# Design review: an antibody Fv against a DUF6898 protein

This site on a DUF6898 domain-containing protein from Rhodospirillales posed a problem of fit. Aliphatic side chains, a tyrosine and exposed backbone lay across strands, loops and helix, so a binder had to cover nonpolar surface without leaving polar groups buried and unpaired. All structures and binding changes described here were predicted by computation, not observed in experiments.

Target sequence: MGHSGMKDSDVIIEFIQIGAYVKVSAMHTPTMTEAVIVGPPSAGELVLQNNALRKLRYLLAKSETAGEGARGLVV

Starting Fv: VH: QVQLQQSGPEDVKPGASVKISCKASGYSITSDLHLWNWVKQSPGKGLEWLAHILFDGSAYYNPSLKSRATLTVDKSSSTVYLELRSLTSEDSSVYYCARTSDVGDDIYIEYWGQGTTVTVSS VL: DIVMTQTPSSLPVSLGDQASISCRSSQSLLYGDDYTLLEWYLQKPGQSPKLLIYKVSNRFSGVPDRFSGSGSGTDFTLKISRVEAEDLGIYYCFQESSLPLTFGAGTKLELK

In silico complex, binder last:
Amino acid sequence: MGHSGMKDSDVIIEFIQIGAYVKVSAMHTPTMTEAVIVGPPSAGELVLQNNALRKLRYLLAKSETAGEGARGLVV
Amino acid sequence: QVQLQQSGPEDVKPGASVKISCKASGYSITSDLHLWNWVKQSPGKGLEWLAHILFDGSAYYNPSLKSRATLTVDKSSSTVYLELRSLTSEDSSVYYCARTSDVGDDIYIEYWGQGTTVTVSS
Amino acid sequence: DIVMTQTPSSLPVSLGDQASISCRSSQSLLYGDDYTLLEWYLQKPGQSPKLLIYKVSNRFSGVPDRFSGSGSGTDFTLKISRVEAEDLGIYYCFQESSLPLTFGAGTKLELK
């Protein structure tokens, strides 16, 4: 049984403008696991946030089986 | 790994339009956030960034295109298109498609197509 | 538009020389928490451009450690510690700090 059941209250999301792009950080505070994505602001905050959360859910699930921290490339 | 394959060379007359395709293979499971860029290289000159597009159709165009370009996507085939209209001899160039990385928190252009030569001659 | 000025336009070298290529932006590329989207590309004859350096100083995977990038704000440098034949071609700097994205005019690294 994995513990990939992420609660919204356990996640801190930050948006940081970096030149022509936005960096979105989604941090799962109980595990200190962080997913970061970079995308154009024209995608909109909801799309950017959902992509960061999707990556975070993947990293949490991978971390439970491998014991690894956050990674950039997810396959 | 991602590979970008562009359509073949175009020989056209001034005033015509061309539509260049760029098809990706080896598609990554990330993400609607990939930016598909088009870059122009004129004979004996450097690189000029033209435009980029997301798979949702959101695009930004370099003002130097003077509204003569349209980018479109076909998400089902992982193909991006550049249409250039009202061509002049100054549009004779090699056109590259190029996609951003899908790694980490960094953004850069990682994958380049082989280029498509467009020749505009009367 | 941010103008990227590369110098020199042509850099003749002998194999084994150190080479240094300058790129200056018309506006600071420093953004946010010291985040600088400045990249270097190499285009060899008959090939598409290939990424060498991203975020000023990070070597892309597979790029030899004889390549190094440095700089901040408006002034950036690419150095090659010992030029090899496979390093010949045209080098471009590229900024992603402001739309439209812009390349430098290029520096041709060539044999004397």
């Amino acid at each position: 049984m994995g513990h990939s059941g992420m609660k919204d209250s356990d996640v801190i999301i930050e948006f940081i403008q970096i030149g022509a792009y936005v960096k979105v950080s989604a941090m799962h505070t109980p595990t200190m696991t962080e997913a970061v994505i970079v995308g154009p602001p024209s995608a909109g905050e909801l799309v950017l946030q959902n992509n960061a959360l999707r990556k975070l859910r993947y990293l949490l699930a991978k971390s439970e089986t491998a014991g690894e921290g956050a990674r950039g490339l997810v396959v | 790994q991602v590979q970008l394959q562009q359509s073949g060379p175009e020989d056209v007359k001034p005033g015509a339009s061309v539509k260049i395709s760029c098809k990706a293979s080896g598609y990554s499971i990330t993400s609607d956030l990939h930016l598909w860029n088009w870059v122009k290289q004129s004979p004996g000159k450097g690189l000029e960034w033209l435009a980029h597009i997301l798979f949702d159709g959101s695009a930004y165009y370099n003002p130097s295109l003077k509204s003569r370009a349209t980018l479109t996507v076909d998400k089902s085939s992982s193909t991006v298109y550049l249409e250039l209209r009202s061509l002049t001899s100054e549009d004779s160039s090699v056109y590259y498609c190029a996609r951003t990385s899908d790694v980490g928190d960094d953004i850069y252009i990682e994958y380049w197509g082989q280029g498509t030569t467009v020749t505009v001659s009367s | 538009d941010i103008v990227m000025t590369q110098t020199p336009s042509s850099l003749p070298v002998s194999l084994g020389d150190q080479a240094s290529i300058s790129c200056r932006s018309s506006q600071s590329l420093l953004y946010g928490d010291d985040y600088t989207l400045l990249e270097w590309y190499l285009q060899k004859p008959g090939q598409s451009p290939k990424l060498l350096i991203y975020k000023v100083s990070n070597r892309f995977s597979g790029v030899p450690d004889r390549f190094s990038g440095s700089g901040s704000g408006t002034d950036f440098t690419l150095k090659i510690s010992r030029v090899e034949a496979e390093d010949l071609g045209i080098y471009y700097c590229f900024q992603e700090s402001s739309l439209p994205l812009t390349f430098g005019a290029g520096t041709k690294l060539e044999l004397k």

Residues are numbered sequentially along each chain, not by an antibody scheme. At the start, the light chain surrounded the target's I18–Y21 turn, while the heavy chain covered target Y21, the strand at V36–V38, P40 and the helix beyond. Each trial was compared with the reference, meaning the best design up to that point.

## The light-chain loops at the target's turn

Trial 1 combined heavy-chain T30A with light-chain S97P. T30 had no lasting contact with the target, whereas S97 formed a backbone-to-backbone hydrogen bond with target A20. The variant's predicted binding was weaker than that of the starting reference. No reliable bound structure emerged. Proline may have distorted the backbone needed for that bond, though its effect was not isolated.

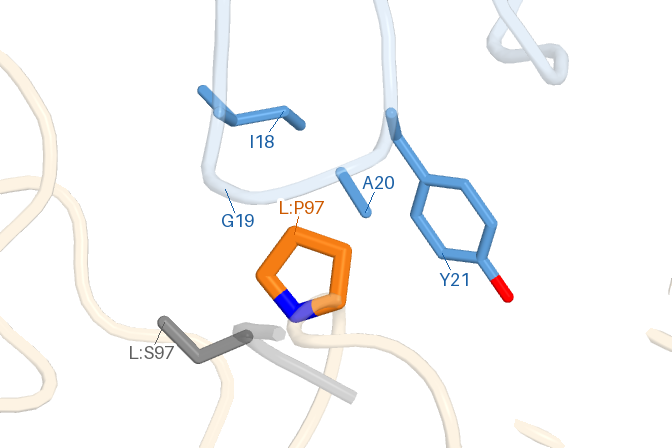
Light-chain S97P is shown beside target I18, G19, A20 and Y21, with the old side chain gray, the new one orange and target residues blue. In every panel, a dashed line is a polar contact in that particular model; a bond that most other predictions lack is treated as absent in the text.

Trial 2 made light-chain S98W and L101F. S98 had only grazed target A20, and L101 had grazed A20 and Y21. The model suggested that the pair lowered affinity. It could not place the binder with confidence, so crowding at the turn was a possible cause that could not be assigned to either swap.

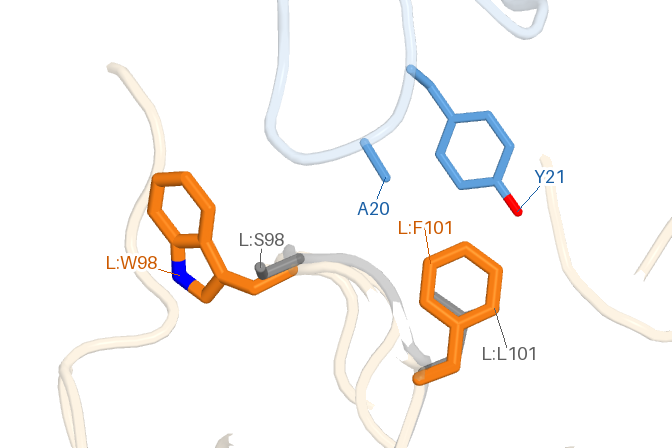
Light-chain L101F and S98W are shown with target A20 and Y21.

Trial 3 made light-chain L101W alone, replacing the same loose contact with target A20 and Y21. The predicted consequence was weakened binding. The complex was left uncertain, and tryptophan's double ring may have been too large for the space.

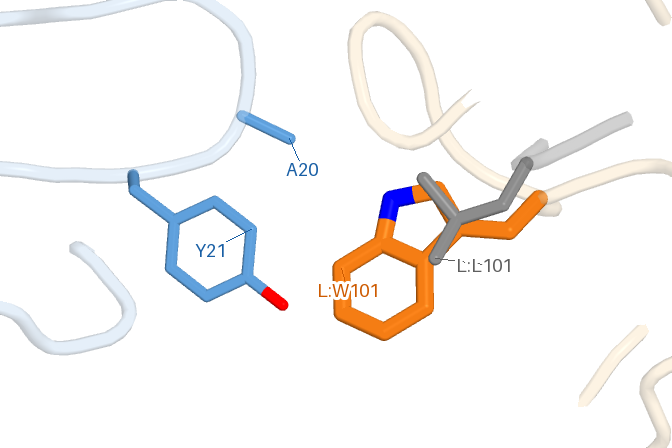
Light-chain L101W is shown with target A20 and Y21.

Trial 4 made light-chain Y31R, where the tyrosine had rested against target I18 and G19. Carrying this swap, the Fv was predicted to bind more strongly, and it became the reference. R31 held no steady target contact, but the binder shifted. Heavy-chain I29 reached target Y58, heavy-chain L35 reached G39, and heavy-chain L33 exchanged L48 for K55. The benefit probably came through this repositioning.

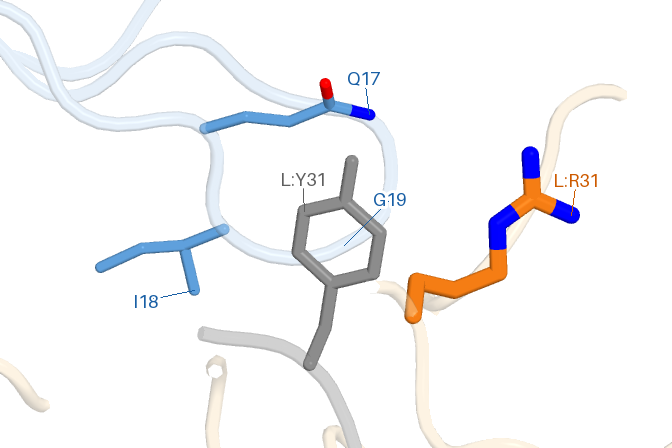
Light-chain Y31R is shown with target Q17, I18 and G19.

## The surfaces around target P40 and Y21

Trial 5 paired heavy-chain D32E and L54V. D32 had formed a salt bridge with target R54, and L54 had lain against target P40. Computed binding for this variant was far weaker than for the reference. No dependable arrangement was found. Lengthening the acid or shortening the leucine could each have disturbed the fit, and this trial did not separate them.

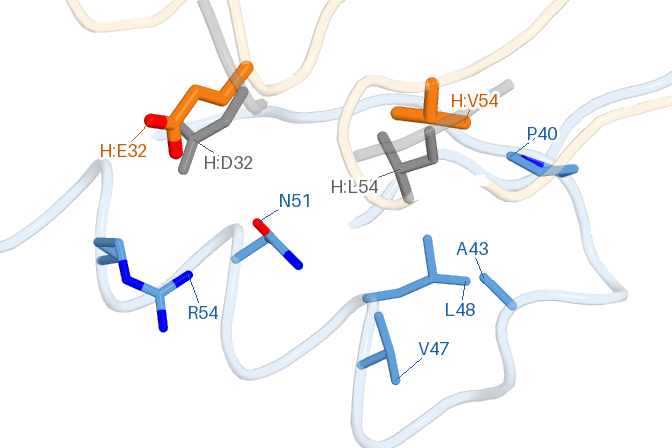
Heavy-chain L54V and D32E are shown with target P40, A43, V47, L48, N51 and R54.

Trial 6 made light-chain L37F, at a leucine that touched target I18 and Y21. The model put affinity far lower than before. It gave no trustworthy complex, which suggested that the rigid ring was poorly accommodated among the neighbors it had in this reference.

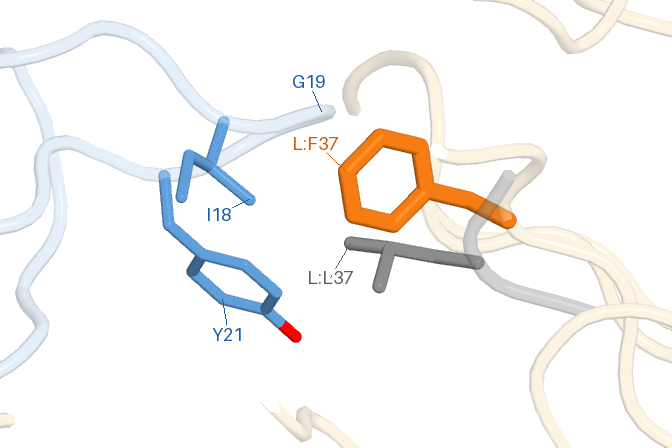
Light-chain L37F is shown with target I18, G19 and Y21.

Trial 7 joined heavy-chain L54V, at the contact with target P40, to light-chain F60A, at a residue with no regular target contact. The computed result was greatly weakened binding. V54 still met P40, but heavy-chain I29, L35 and D56 lost target Y58, G39 and V47, respectively. The shorter, β-branched valine may have seated the heavy chain less well, although an indirect effect of F60A remained possible.

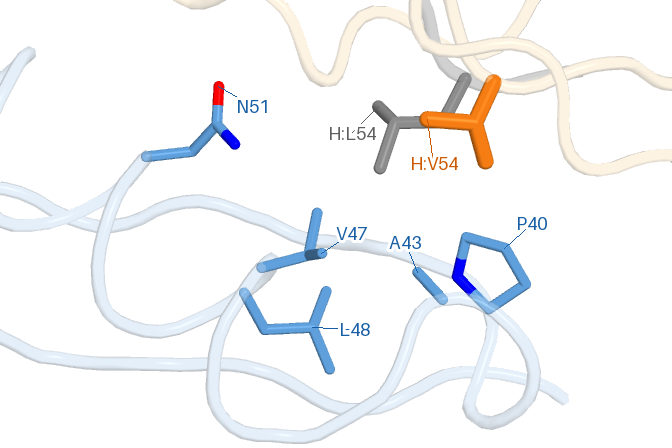
Heavy-chain L54V is shown with target P40, A43, V47, L48 and N51.

Trial 8 made light-chain L37R, again replacing the leucine against target I18 and Y21. With arginine there, the Fv was expected to be a much weaker binder. Its position on the target was unresolved. Burying a charge against these largely nonpolar side chains was a plausible cost.

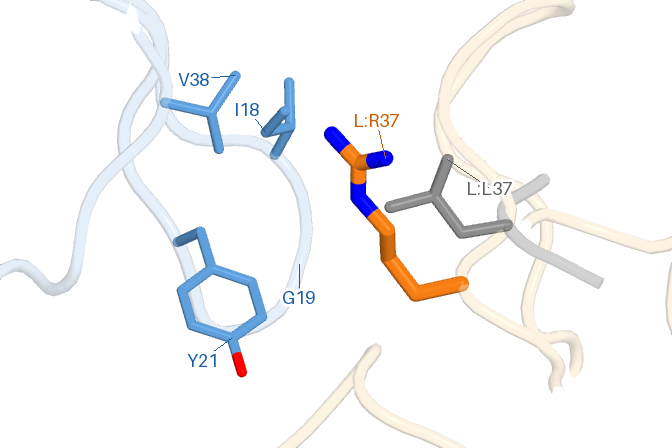
Light-chain L37R is shown with target I18, G19, Y21 and V38.

Trial 9 made light-chain S97V, at the residue whose backbone bonded to that of target A20. This variant's modelled binding fell below that of the reference. The hydrogen bond survived, so the contacts did not explain the loss. A small polar side chain may simply have suited this loop better.

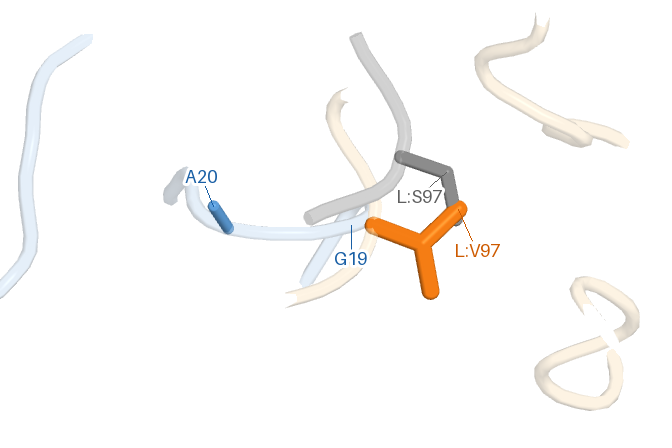
Light-chain S97V is shown with target G19 and A20.

Trial 10 combined heavy-chain L54V and D106Y. L54 had touched target P40, while D106 had no consistent partner on the target. The model indicated a large drop in affinity and offered no convincing binding geometry. L54V had now appeared in three sharply unfavorable pairs, making it the likely cause, though it had not been tested alone.

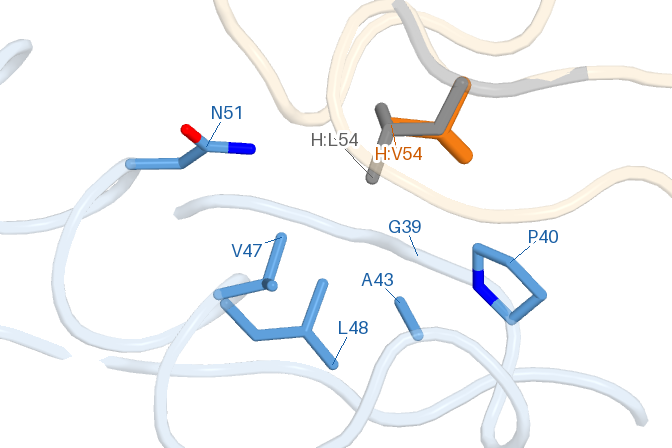
Heavy-chain L54V, with the variant laid onto the earlier design's pose, is shown with target G39, P40, A43, V47, L48 and N51.

Trial 11 made heavy-chain L35N, removing a leucine that covered target Y21, G39 and P40. Weaker binding was the predicted consequence. N35 formed a hydrogen bond to the backbone of target V38, and the binder moved, bringing heavy-chain H52 onto target Y21 and heavy-chain F55 onto I37 and G39. Heavy-chain D56 and S58 lost target V47 and A43, and heavy-chain D105 lost its salt bridge to target K23. The new contacts apparently did not repay what was given up.

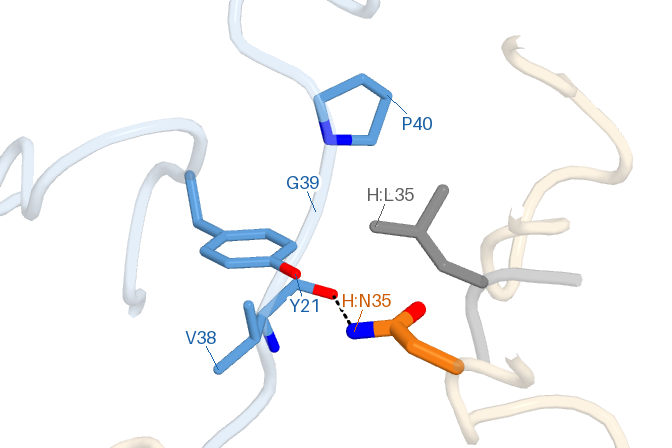
Heavy-chain L35N is shown with target Y21, V38, G39 and P40.

## The light-chain face over target A20 and Y21

Trial 12 made light-chain D34E and L101E. D34 had no stable target contact, and L101 only brushed target A20 and Y21. Carrying both glutamates, the Fv was predicted to bind far more weakly. The model did not settle on a complex. An acid beside alanine and an aromatic ring seemed the likelier problem, but D34E could not be excluded.

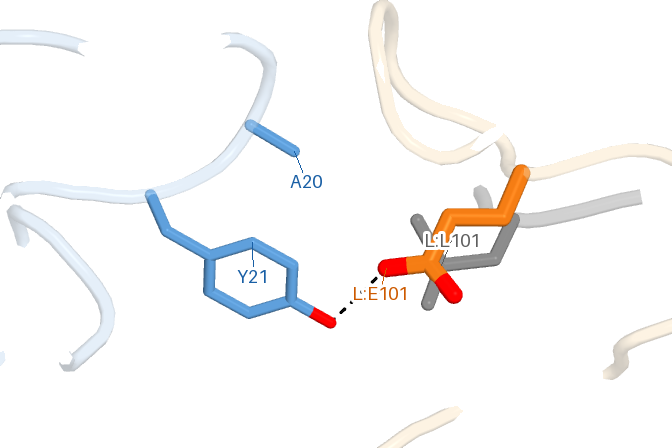
Light-chain L101E is shown with target A20 and Y21.

Trial 13 combined light-chain L37F and L101F, replacing the leucine on target I18 and Y21 and the one skimming A20 and Y21. Predicted binding for this variant was stronger, and both swaps entered the reference. F37 kept I18 and Y21 and added target V38, while F101 made full contact with A20 and Y21.

The binder also shifted, so that heavy-chain L33, L54 and V103 gained target V47, A43 and I37, respectively. Heavy-chain contacts with target Y58 and K55 went, as did the salt bridge to R54. Since L37F alone had been strongly unfavorable on the same reference, its value evidently depended on F101. The two rings may have supported a seating around target Y21 that F37 could not reach by itself.

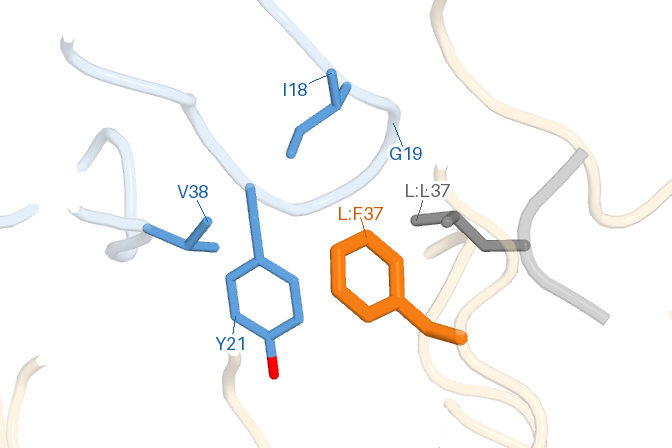
Light-chain L37F is shown with target I18, G19, Y21 and V38.

Trial 14 made light-chain F37Y, adding a hydroxyl to the ring that lay against target I18, Y21 and V38. The model suggested that this left affinity far lower. No credible complex remained, perhaps because the hydroxyl found neither room nor a hydrogen-bond partner.

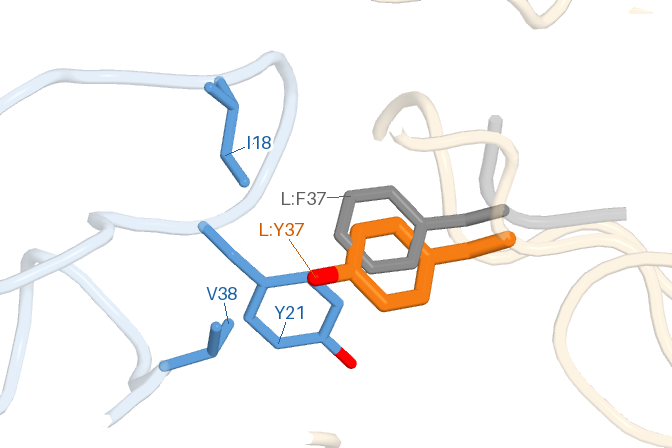
Light-chain F37Y is shown with target I18, Y21 and V38.

Trial 15 made light-chain E96S and S97L. E96 had both leaned on and hydrogen-bonded to target Y21, and S97 had held the backbone bond to target A20. The computed consequence was severely weakened binding, with the bound geometry in doubt. Serine was probably too short to replace the glutamate, and leucine may have added to the cost at a position where other replacements had fared poorly.

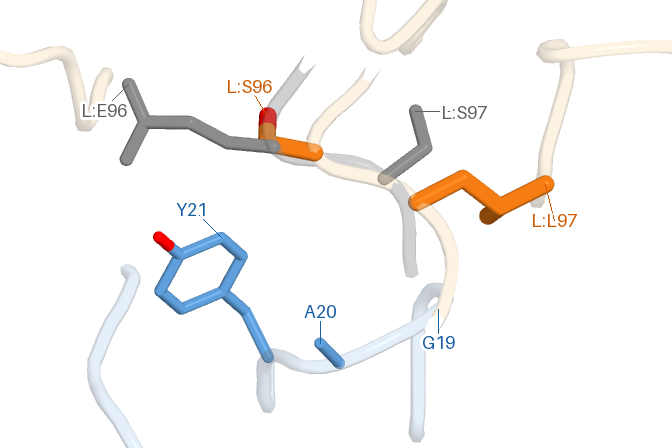
Light-chain S97L and E96S are shown with target G19, A20 and Y21.

Trial 16 made light-chain F101W, enlarging the ring that sat on target A20 and Y21. With this swap, the Fv was expected to bind much more weakly than the reference. It could not be positioned reliably. Together with trial 3, this suggested a size limit that admitted phenylalanine but excluded tryptophan.

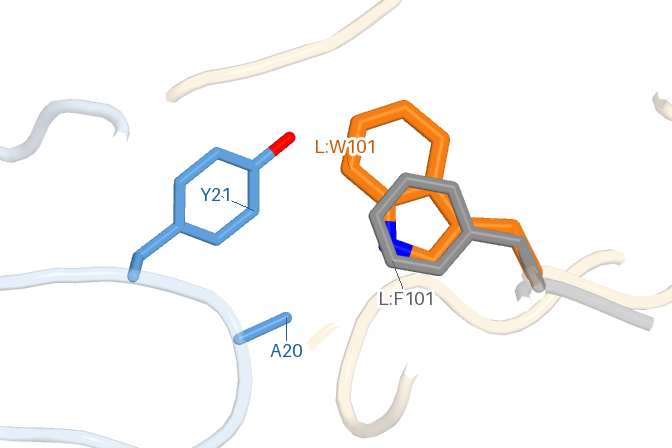
Light-chain F101W is shown with target A20 and Y21.

## The heavy-chain loops along the helix and strand

Trial 17 combined heavy-chain D32E and D106Y. In this reference, D32 touched target V47 and hydrogen-bonded to N51, while D106 just reached target V38. The variant's computed binding was stronger, and it became the reference. E32 kept V47 without the N51 bond, and Y106 remained only marginally in contact with V38, so the contacts did not account for the gain. Neither swap could be credited alone, but their success together added to the suspicion that heavy-chain L54V had undermined trials 5 and 10, albeit on an earlier reference.

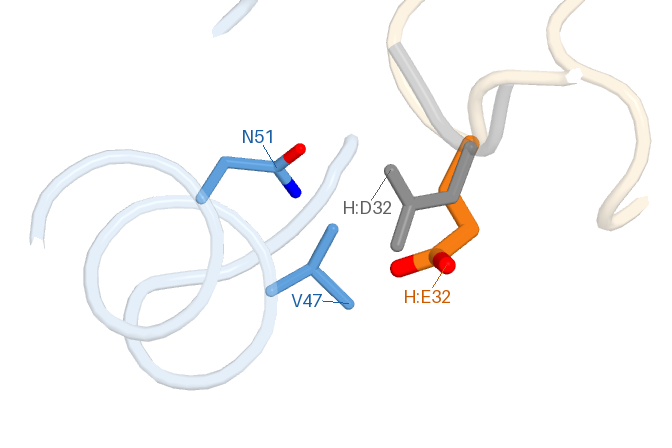
Heavy-chain D32E is shown with target V47 and N51.

Trial 18 made heavy-chain G104M and Y106R. G104 had shared a backbone hydrogen bond with target V38, which Y106 grazed. The model placed affinity far below that of the reference. M104 kept the bond and reached target K55, but R106 had no persistent contact. Heavy-chain V103 and D105 lost target I37 and V36, and light-chain F37 lost V38. Bulk in place of glycine may have loosened the fit along the strand, though the new charge could also have contributed.

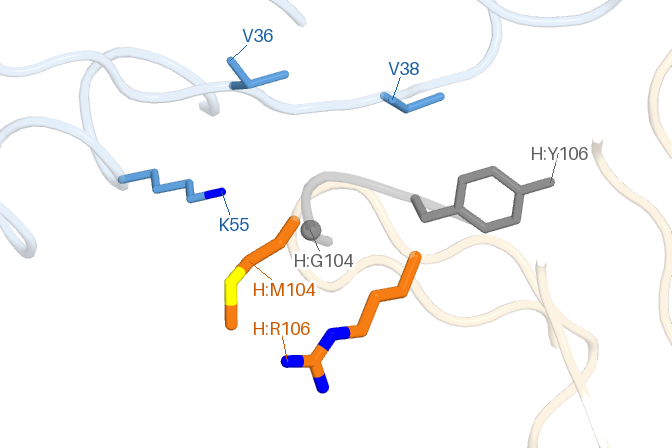
Heavy-chain G104M and Y106R are shown with target V36, V38 and K55.

## The interface as a whole

The best design came from trial 17 and carried light-chain Y31R, L37F and L101F with heavy-chain D32E and D106Y. It was predicted to bind far more strongly than the starting Fv, and its interface was modelled with confidence.

Final Fv: VH: QVQLQQSGPEDVKPGASVKISCKASGYSITSELHLWNWVKQSPGKGLEWLAHILFDGSAYYNPSLKSRATLTVDKSSSTVYLELRSLTSEDSSVYYCARTSDVGDYIYIEYWGQGTTVTVSS VL: DIVMTQTPSSLPVSLGDQASISCRSSQSLLRGDDYTFLEWYLQKPGQSPKLLIYKVSNRFSGVPDRFSGSGSGTDFTLKISRVEAEDLGIYYCFQESSLPFTFGAGTKLELK

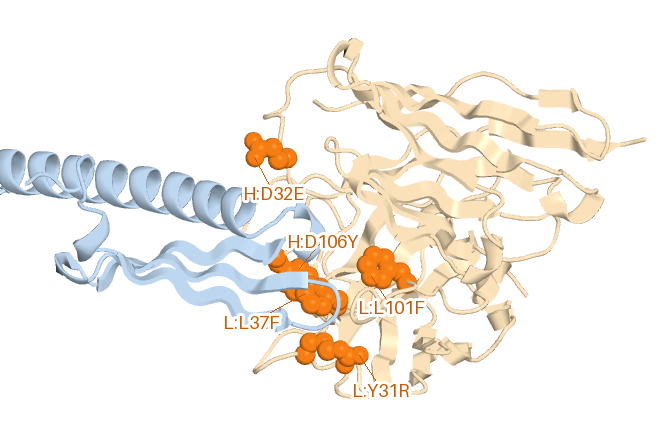
The whole final complex is shown with the target pale blue, the binder pale orange and the side chains that differ from the start as orange spheres.

The predictions favored a close, mostly nonpolar enclosure of target Y21, formed by heavy-chain L35 and I107 and the paired light-chain F37 and F101. Light-chain E96 supplied a hydrogen bond to that tyrosine, and light-chain S97, best left as serine, bonded to the backbone of target A20. Light-chain Y35 and L99 completed the cover of the turn, along with R31, which lay against target I18 and G19 in the final complex.

Along the target's V36–V38 strand, the favored design used heavy-chain V103 and D105 for packing and G104 for a backbone bond. Over target P40 and the helix, it kept leucines at heavy-chain 33 and 54. Heavy-chain E32 and Y106 were favored as a pair, for reasons that remained unclear.

The predictions argued against arginine or tyrosine at light-chain 37, tryptophan at light-chain 101, valine at light-chain 97 and asparagine at heavy-chain 35. With less certainty, because the swaps came in pairs, they also discouraged an acid at light-chain 101, shortening light-chain E96 or heavy-chain L54, and enlarging heavy-chain G104. Above all, they favored fitting the side chains around target Y21 together, since the same phenylalanine was costly alone and useful with a partner.